# Side-chain changes in a nanobody against a Povalibacter MmcQ/YjbR protein

The site on this MmcQ/YjbR family DNA-binding protein from Povalibacter mixes tryptophans and aliphatic residues with histidines and acidic groups. A binder has to cover the nonpolar surface without stranding the polar atoms beside it. Mutations in a 123-residue nanobody were examined here, each mutant being compared with the parent, the best design at that point. All structures, and all gains, losses and neutral effects, were computational estimates rather than measurements.

Target sequence: MIRTDEVIRLAMALPGTDEHDHWGHRGFRVGEHTYAVLWPVESIAILKLSQDDQHALLSMDPYTFTVDQWAEQGWTKVLLKGITSSDFADQLERAWRLVAPKSALKALDARRG

Starting nanobody sequence: QVQLQESGGGLVQAGGSLRVSCAASGRIFSDYIMAWFRQAPGKEREFLAAMFSDGSTSYGDSVRGRFTISRDYAKNSVDLQLDGLRPEDTAVYYCAAVPASDYFGPRSKIKYWGQGTQVTVSS

Backbone model:
Amino acid sequence: MIRTDEVIRLAMALPGTDEHDHWGHRGFRVGEHTYAVLWPVESIAILKLSQDDQHALLSMDPYTFTVDQWAEQGWTKVLLKGITSSDFADQLERAWRLVAPKSALKALDARRG
Amino acid sequence: QVQLQESGGGLVQAGGSLRVSCAASGRIFSDYIMAWFRQAPGKEREFLAAMFSDGSTSYGDSVRGRFTISRDYAKNSVDLQLDGLRPEDTAVYYCAAVPASDYFGPRSKIKYWGQGTQVTVSS
């Protein structure tokens, strides 16, 4: 289980991330490209993932990972009760990498060293 | 195509309540995000509340706990109950319809708006 305040902390630690209001939900974007949205009331995060990553998650744990009408665009619902903080951080970074420009990628790689 | 008609605006005293309604043409609940905005003179439109196709709702921070969005299947409408009104809530209230597939798209591209209904809150 990961808490919503930890989701926000993890997203804001990724280079170039800006938080915005997304239909009353909490959106996270790099430039104009949203890669995650947090629904705090429902305890759901929605991540933009590759089709391969999305398919693997849906097969592995269909309780935690589901899709809606945005599935073809890679948007994947994550039930925060069903995932660890470390596993969520991994998927969140994968989502961020799909939209991050080279400068943001370099900034993260420089931190790791 | 979606056509939207707001109603229910008017003059109300501070602390009072008002219900605004957005009647729509055609089936809207499974295909659209239905949202309420408001605009005071000289200000940008402000997001207030949304009703999503799965029936879930969301609220802007300024109105959370005071305003309630609901839907009325008999009237094919989405309503906003405005409680605890203050003079600062004075604005034109607009209904918008956004295809549900556009949830992740920019809000600057919303095409379907009602004409607005005036809410005036006297002190």

Residues are numbered sequentially along each chain, not by an antibody scheme. Mutations always refer to the nanobody.

## Tyr103Ser

Tyr103Ser, in CDR3, was predicted to be strongly deleterious. The tyrosine had packed against target His22, Trp23, His25, Trp39 and Trp70, hydrogen bonding to His25 and Trp39 and, through its backbone, to His22 and Trp23. The mutant could not be placed reliably, probably because serine was too small to fill this aromatic cluster.

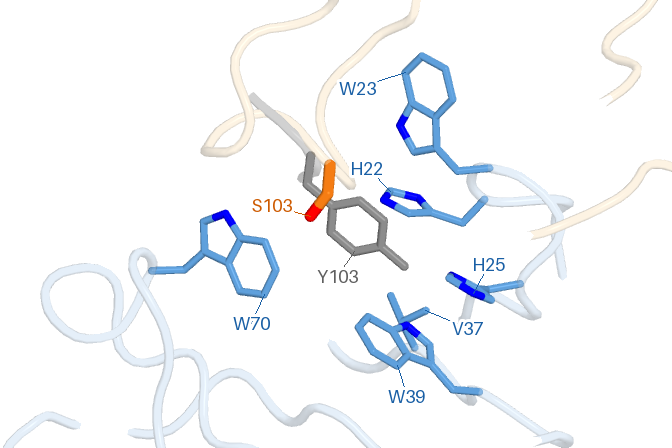
Tyr103Ser laid onto the parent's pose, with the old side chain in gray, the new one in orange and target residues, including His22, Trp23, His25, Trp39 and Trp70, in blue. These views use one predicted model apiece and draw its polar contacts as dashes; the text counts only contacts that most of the models share.

## Ser101Tyr

For Ser101Tyr in CDR3, the predicted effect was strongly negative. The serine had only grazed target Trp70, and no dependable binding mode emerged with tyrosine. A large ring may have been hard to accommodate in this stretch of the loop.

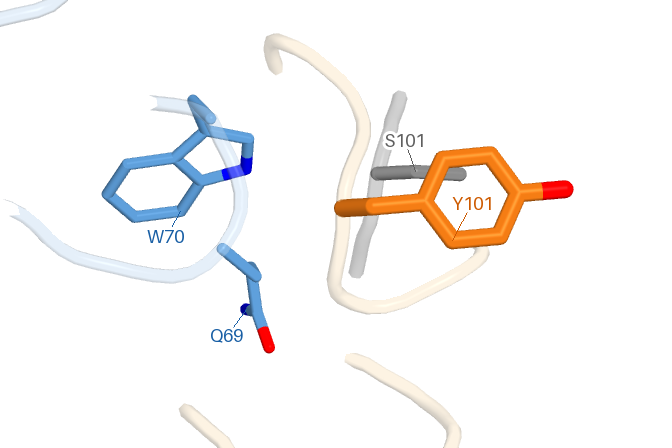
Ser101Tyr laid onto the parent's pose, near target Gln69 and Trp70.

## Phe104Ile

Phe104Ile greatly reduced predicted binding. This CDR3 phenylalanine had rested on a hydrophobic patch formed by target Val37, Ile46, Trp70 and Trp75, whereas the mutant had no well-defined position. Isoleucine is also nonpolar, which suggested that the patch needed the reach or flat face of the ring.

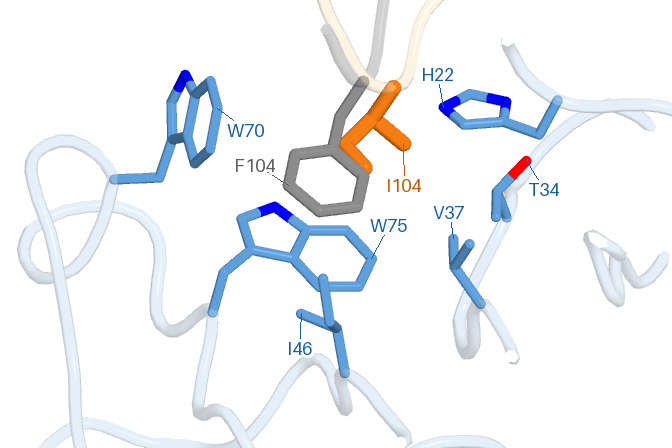
Phe104Ile with target residues including Val37, Ile46, Trp70 and Trp75.

## Ala100Asn, Phe104Leu and Ile110Met

The CDR3 combination of Ala100Asn, Phe104Leu and Ile110Met was computed to be highly unfavorable. In the parent, the Ala100 backbone hydrogen bonded to target Trp70, Phe104 covered the hydrophobic patch, and Ile110 lay against target Trp23. The mutant's placement was uncertain. Losing the ring at 104 again was a plausible cause, but the three effects could not be separated.

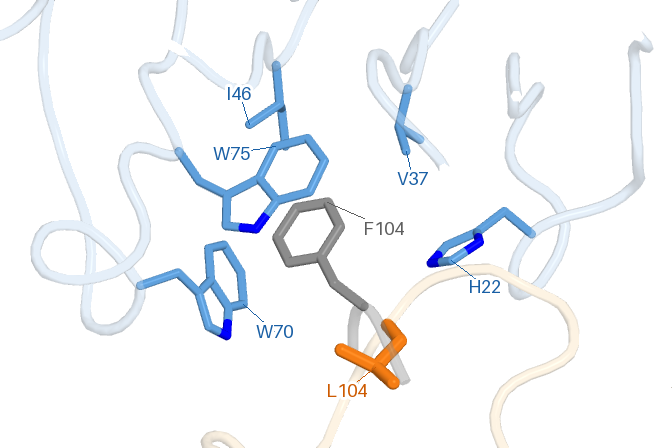
Phe104Leu laid onto the parent's pose, with target His22, Val37, Ile46, Trp70 and Trp75.

## Arg107His

Arg107His, also in CDR3, was predicted to be very harmful. Arginine had formed a salt bridge with target Asp21 and packed on Trp23, while histidine made no lasting contact. The shorter side chain apparently could not engage either partner in this mutant.

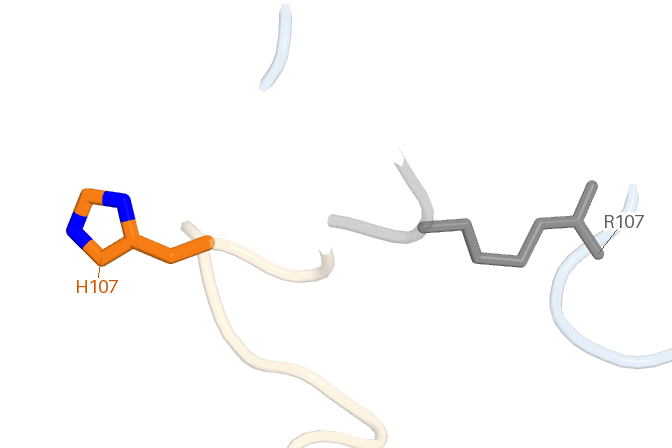
Arg107His, with the parent laid onto the mutant's pose and no target residue near enough to draw.

## Ser56Thr

Ser56Thr in CDR2 was predicted to be beneficial, and this mutant became the parent. Threonine keeps the hydroxyl and adds a methyl group, but both residues merely brushed target Glu42. The contacts did not explain the gain.

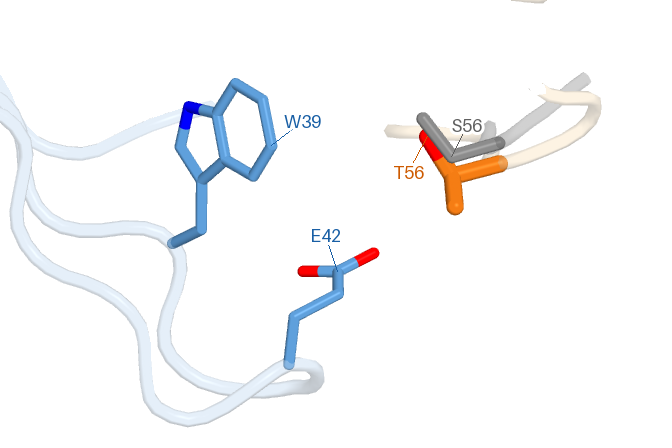
Ser56Thr near target Trp39 and Glu42.

## Tyr103Trp

With Tyr103Trp, predicted binding was sharply reduced. Tryptophan retained the backbone hydrogen bonds and the packing on target His22, Trp23 and Trp70, but lost both packing and hydrogen bonds with His25 and Trp39. Nanobody Phe104 gained contact with His22, while Phe52 came off Trp23 and His25, and Ser58 off Gly24. Together with the serine result, this suggested a space matched to tyrosine's size and shape.

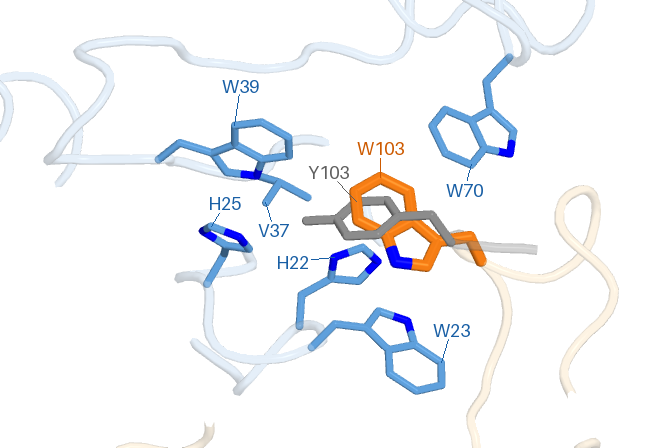
Tyr103Trp among target His22, Trp23, His25, Val37, Trp39 and Trp70.

## Phe52Leu

The predicted effect of Phe52Leu in CDR2 was negative. Phenylalanine had packed on target Trp23 and His25; leucine met Trp39 instead, and nanobody Tyr103 lost its packing on His25. Nanobody Ser53 gained a hydrogen bond to target Gln69, and nanobody Asp54 formed a salt bridge with target Lys77 while approaching the like-charged Asp68. These polar gains apparently did not make up for the lost aromatic packing.

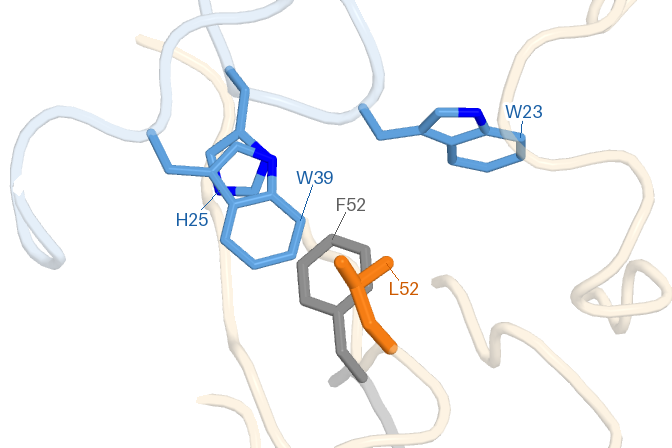
Phe52Leu with target Trp23, His25 and Trp39.

## Ala100Tyr

Ala100Tyr was computed to be strongly unfavorable. The backbone hydrogen bond to target Trp70 survived, and the new ring packed on Gln69 and Trp70, but nanobody Phe52 lost contact with Trp23. The added bulk may have disturbed the fit nearby, although the contacts alone hardly accounted for so large a penalty.

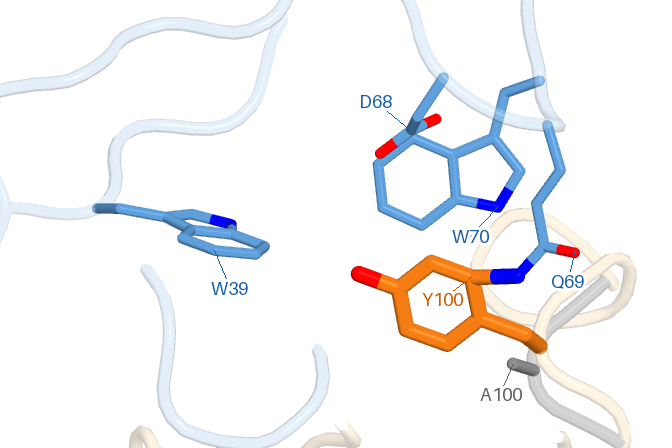
Ala100Tyr beside target Trp39, Asp68, Gln69 and Trp70.

## Ser58Leu, Tyr103Leu and Arg107Lys

Together, Ser58Leu, Tyr103Leu and Arg107Lys were predicted to be severely deleterious. Ser58 in CDR2 had hydrogen bonded to the backbone of target Trp23 and touched Gly24 and His25, Tyr103 had filled the aromatic cluster, and Arg107 had paired with target Asp21. No credible complex was obtained. Earlier changes at 103 and 107 made those positions suspects, but this mutant isolated neither.

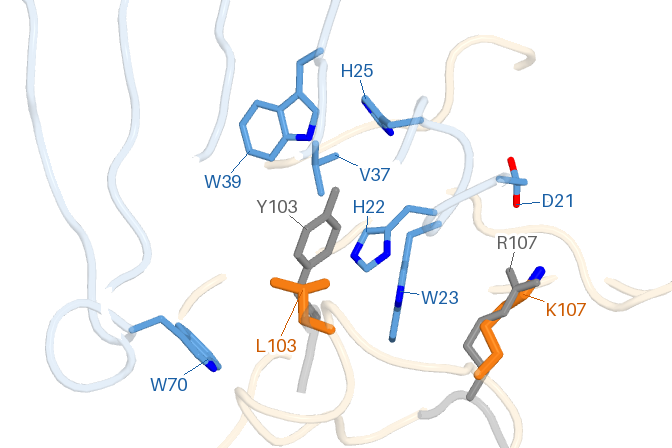
Tyr103Leu and Arg107Lys with target residues including Asp21, His22, Trp23, His25, Trp39 and Trp70.

## Arg107Val

Predicted binding was much reduced by Arg107Val. The salt bridge to target Asp21 and the packing on Trp23 vanished with nothing in their place, and nanobody Phe52 also left Trp23. Valine was probably too short to reach, and its side chain offers no hydrogen-bond donor to a carboxylate.

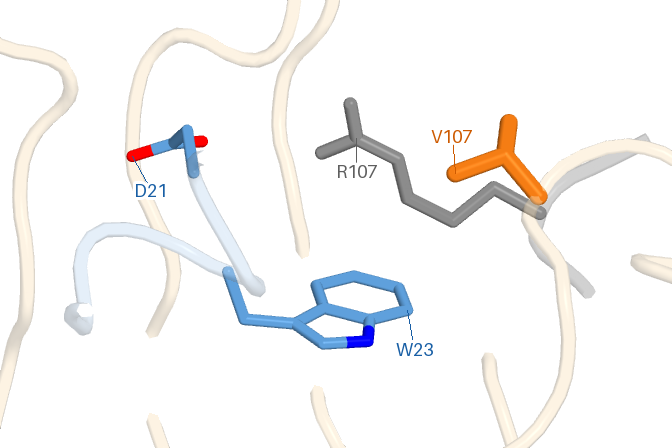
Arg107Val near target Asp21 and Trp23.

## Ser58Leu

On its own, Ser58Leu was predicted to be helpful, and it was carried forward alongside Thr56. Leucine gave up serine's hydrogen bond to the target Trp23 backbone and only lightly touched Trp23, His25 and Trp39.

Elsewhere, nanobody Ala50 gained packing on Trp23, Phe52 traded Trp23 and His25 for Trp70, and the Ser101 backbone hydrogen bonded to target Gln73. Framework Phe37 lost contact with Trp23. The benefit therefore seemed to come from a resettling of the interface more than from leucine's own contacts.

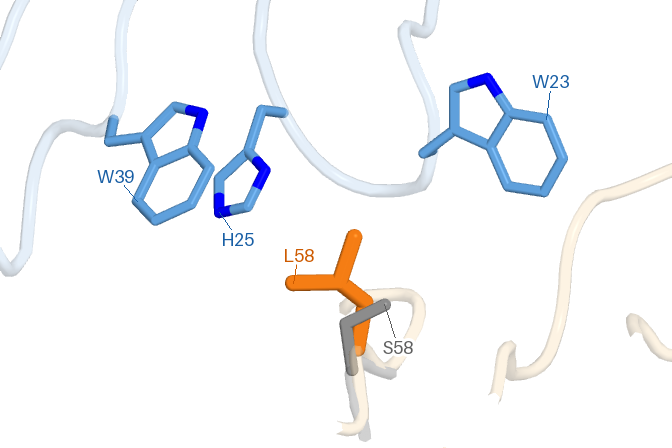
Ser58Leu near target Trp23, His25 and Trp39, with the parent laid onto the mutant's pose.

## Leu58Ser, Val98Ser and Lys109Leu

Combining Leu58Ser with the CDR3 mutations Val98Ser and Lys109Leu had a strongly negative predicted effect. Ser58 recovered its hydrogen bond to target Trp23, Ser98 touched Trp23 as valine had, and neither residue at 109 made a persistent contact. The nanobody shifted, separating its Ala50, Ser101 and Phe104 from target Trp23, Gln73 and His22, respectively. The reversal at 58 and a more polar neighbor for the tryptophan may both have contributed.

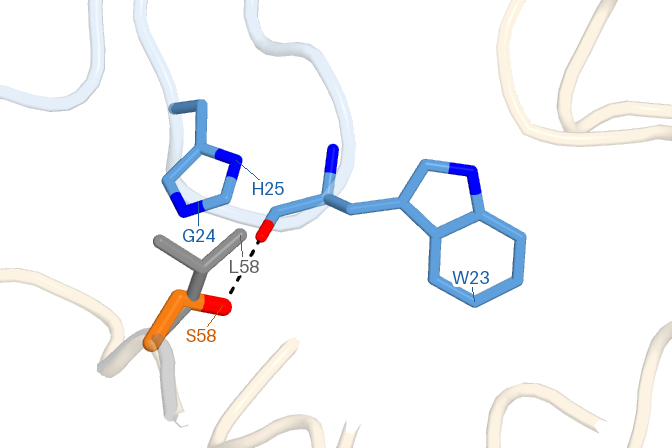
Leu58Ser near target Trp23, Gly24 and His25, with the parent laid onto the mutant's pose.

## Arg107Lys

Arg107Lys alone was predicted to be very harmful. In this parent, arginine made both a salt bridge to target Asp21 and a hydrogen bond to its backbone. Lysine only skimmed Asp21 and Trp23, and nanobody Pro106 and Ser108 lost their contacts with target Glu32. Positive charge was thus not sufficient, suggesting that the reach and hydrogen-bonding geometry of the side chain mattered.

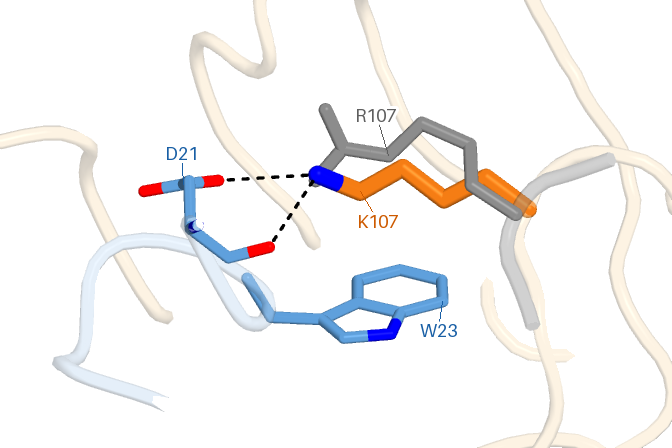
Arg107Lys with target Asp21 and Trp23.

## Leu58Arg, Pro106Gly and Arg107His

The mutant carrying Leu58Arg, Pro106Gly and Arg107His was computed to be highly unfavorable. Arg58 packed on target His25 and formed a salt bridge with Glu42. Gly106 lacked proline's packing on target Glu32, and His107 exchanged the Asp21 salt bridge for packing on Asp21 and Trp23 and a hydrogen bond to the Trp23 backbone.

Nanobody Ile110 gained contact with Trp23, but all three contacts that Ala50, Phe52 and Ser101 had acquired with Leu58 disappeared. Glycine may also have loosened CDR3, though no single mutation could be blamed.

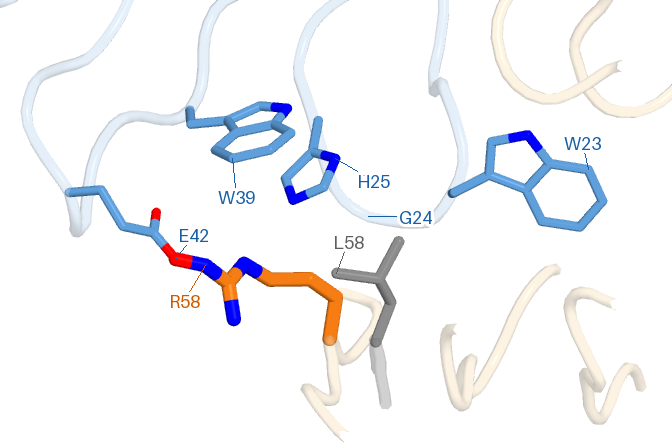
Leu58Arg with target Trp23, Gly24, His25, Trp39 and Glu42.

## Asp102Ser

Asp102Ser in CDR3 was predicted to be strongly deleterious. The aspartate had no stable contact with the target, yet the mutant could not be positioned with confidence. The contacts offered no explanation; Asp102 may have helped shape the loop that presents Tyr103 and Phe104.

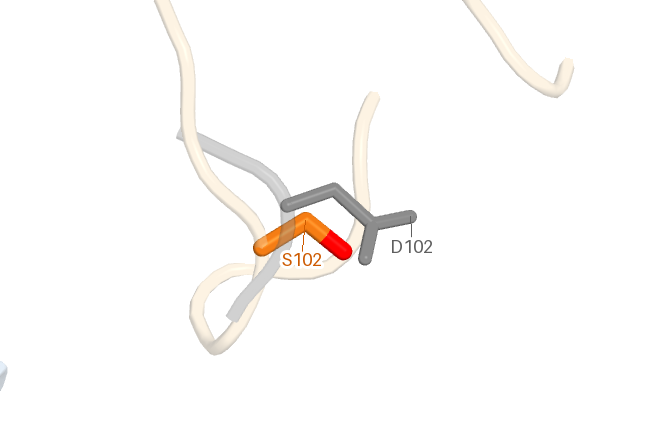
Asp102Ser laid onto the parent's pose, with no target residue near enough to draw.

## Tyr59Trp, Ser101Ala and Arg107Tyr

With Tyr59Trp, Ser101Ala and Arg107Tyr together, predicted binding was improved, and all three were kept. In CDR2, Trp59 lightly touched target Trp23 as well as Gly24, which tyrosine had already grazed. Ala101 stayed small and preserved the backbone hydrogen bond to target Gln73. Tyr107 gave up the salt bridge but hydrogen bonded to target Asp21 and the Trp23 backbone while packing on Trp23. Framework Phe37 also regained its contact with Trp23.

Tyrosine may have suited position 107 because, like arginine, it combines length, a flat surface and a hydrogen-bond donor. The gain nevertheless could only be assigned to the set.

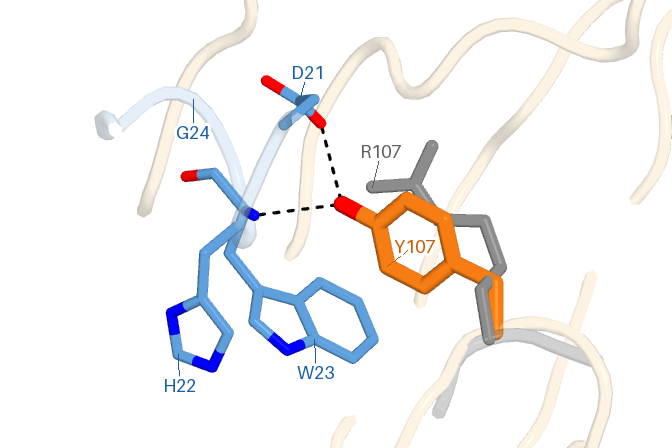
Arg107Tyr with target Asp21, His22, Trp23 and Gly24.

## Ala50Val

Ala50Val in CDR2 had a large negative predicted effect. Valine packed on target Trp23 as alanine had, but nanobody Leu58 moved from Trp23 to His25 and Trp39, and Ser108 lost its hydrogen bond to target Glu32. Two extra methyl groups probably crowded the space around the tryptophan.

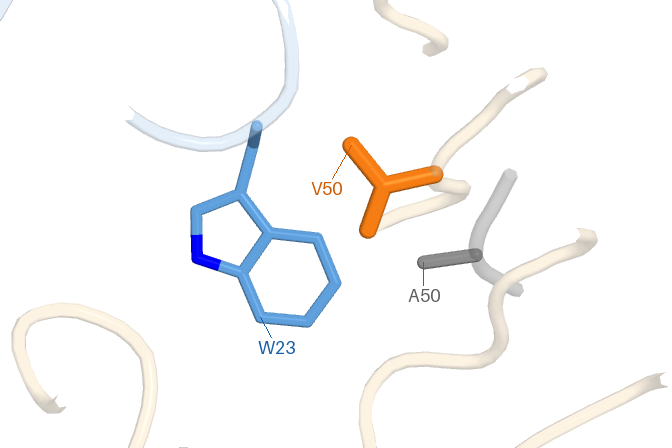
Ala50Val against target Trp23.

## The resulting design

The best design carried Ser56Thr, Ser58Leu, Tyr59Trp, Ser101Ala and Arg107Tyr. Its predicted binding was much improved over the starting nanobody, and its interface was modelled with confidence.

Final nanobody sequence: QVQLQESGGGLVQAGGSLRVSCAASGRIFSDYIMAWFRQAPGKEREFLAAMFSDGTTLWGDSVRGRFTISRDYAKNSVDLQLDGLRPEDTAVYYCAAVPAADYFGPYSKIKYWGQGTQVTVSS

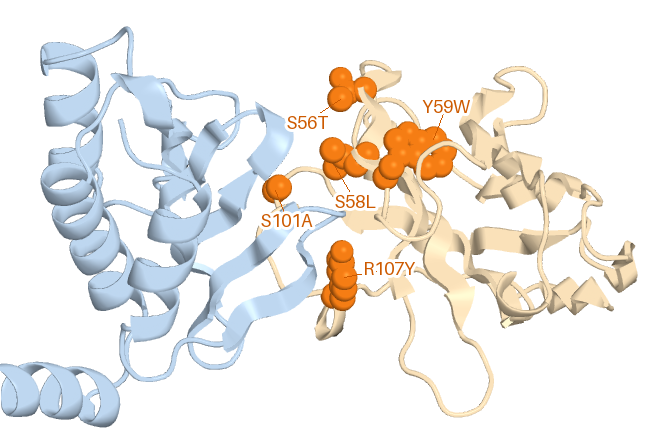
The final complex, with the target in pale blue, the nanobody in pale orange and side chains that differ from the start as orange spheres.

## What the predictions favor

The predictions favored a close-fitting, mostly nonpolar enclosure for target Trp23, built from nanobody Ile33, Ala35, Phe37, Phe47, Ala50, Leu58, Val98, Tyr103 and Tyr107. Within it, alanine was preferred to valine at 50, and leucine to serine at 58.

Aromatic side chains carried much of the remaining interface: Tyr103 against target His22, Trp23 and Trp70, Phe104 on the Val37, Ile46, Trp70 and Trp75 patch, and Phe52 against Trp70. Small residues suited 100 and 101, whose backbones hydrogen bonded to target Trp70 and Gln73. At the acidic edge, Ser108 hydrogen bonded to target Glu32, and position 107 appeared to need a long, flat donor for target Asp21: arginine or, in the combination tested, tyrosine. Threonine was favored at 56 for no evident reason.

The changes to avoid were replacing the rings at 52, 103 or 104, adding bulk at 50, 100 or 101, placing histidine, valine or lysine at 107, and exchanging Asp102 for serine. New salt bridges did not rescue the predicted binding of mutants that disturbed this aromatic packing.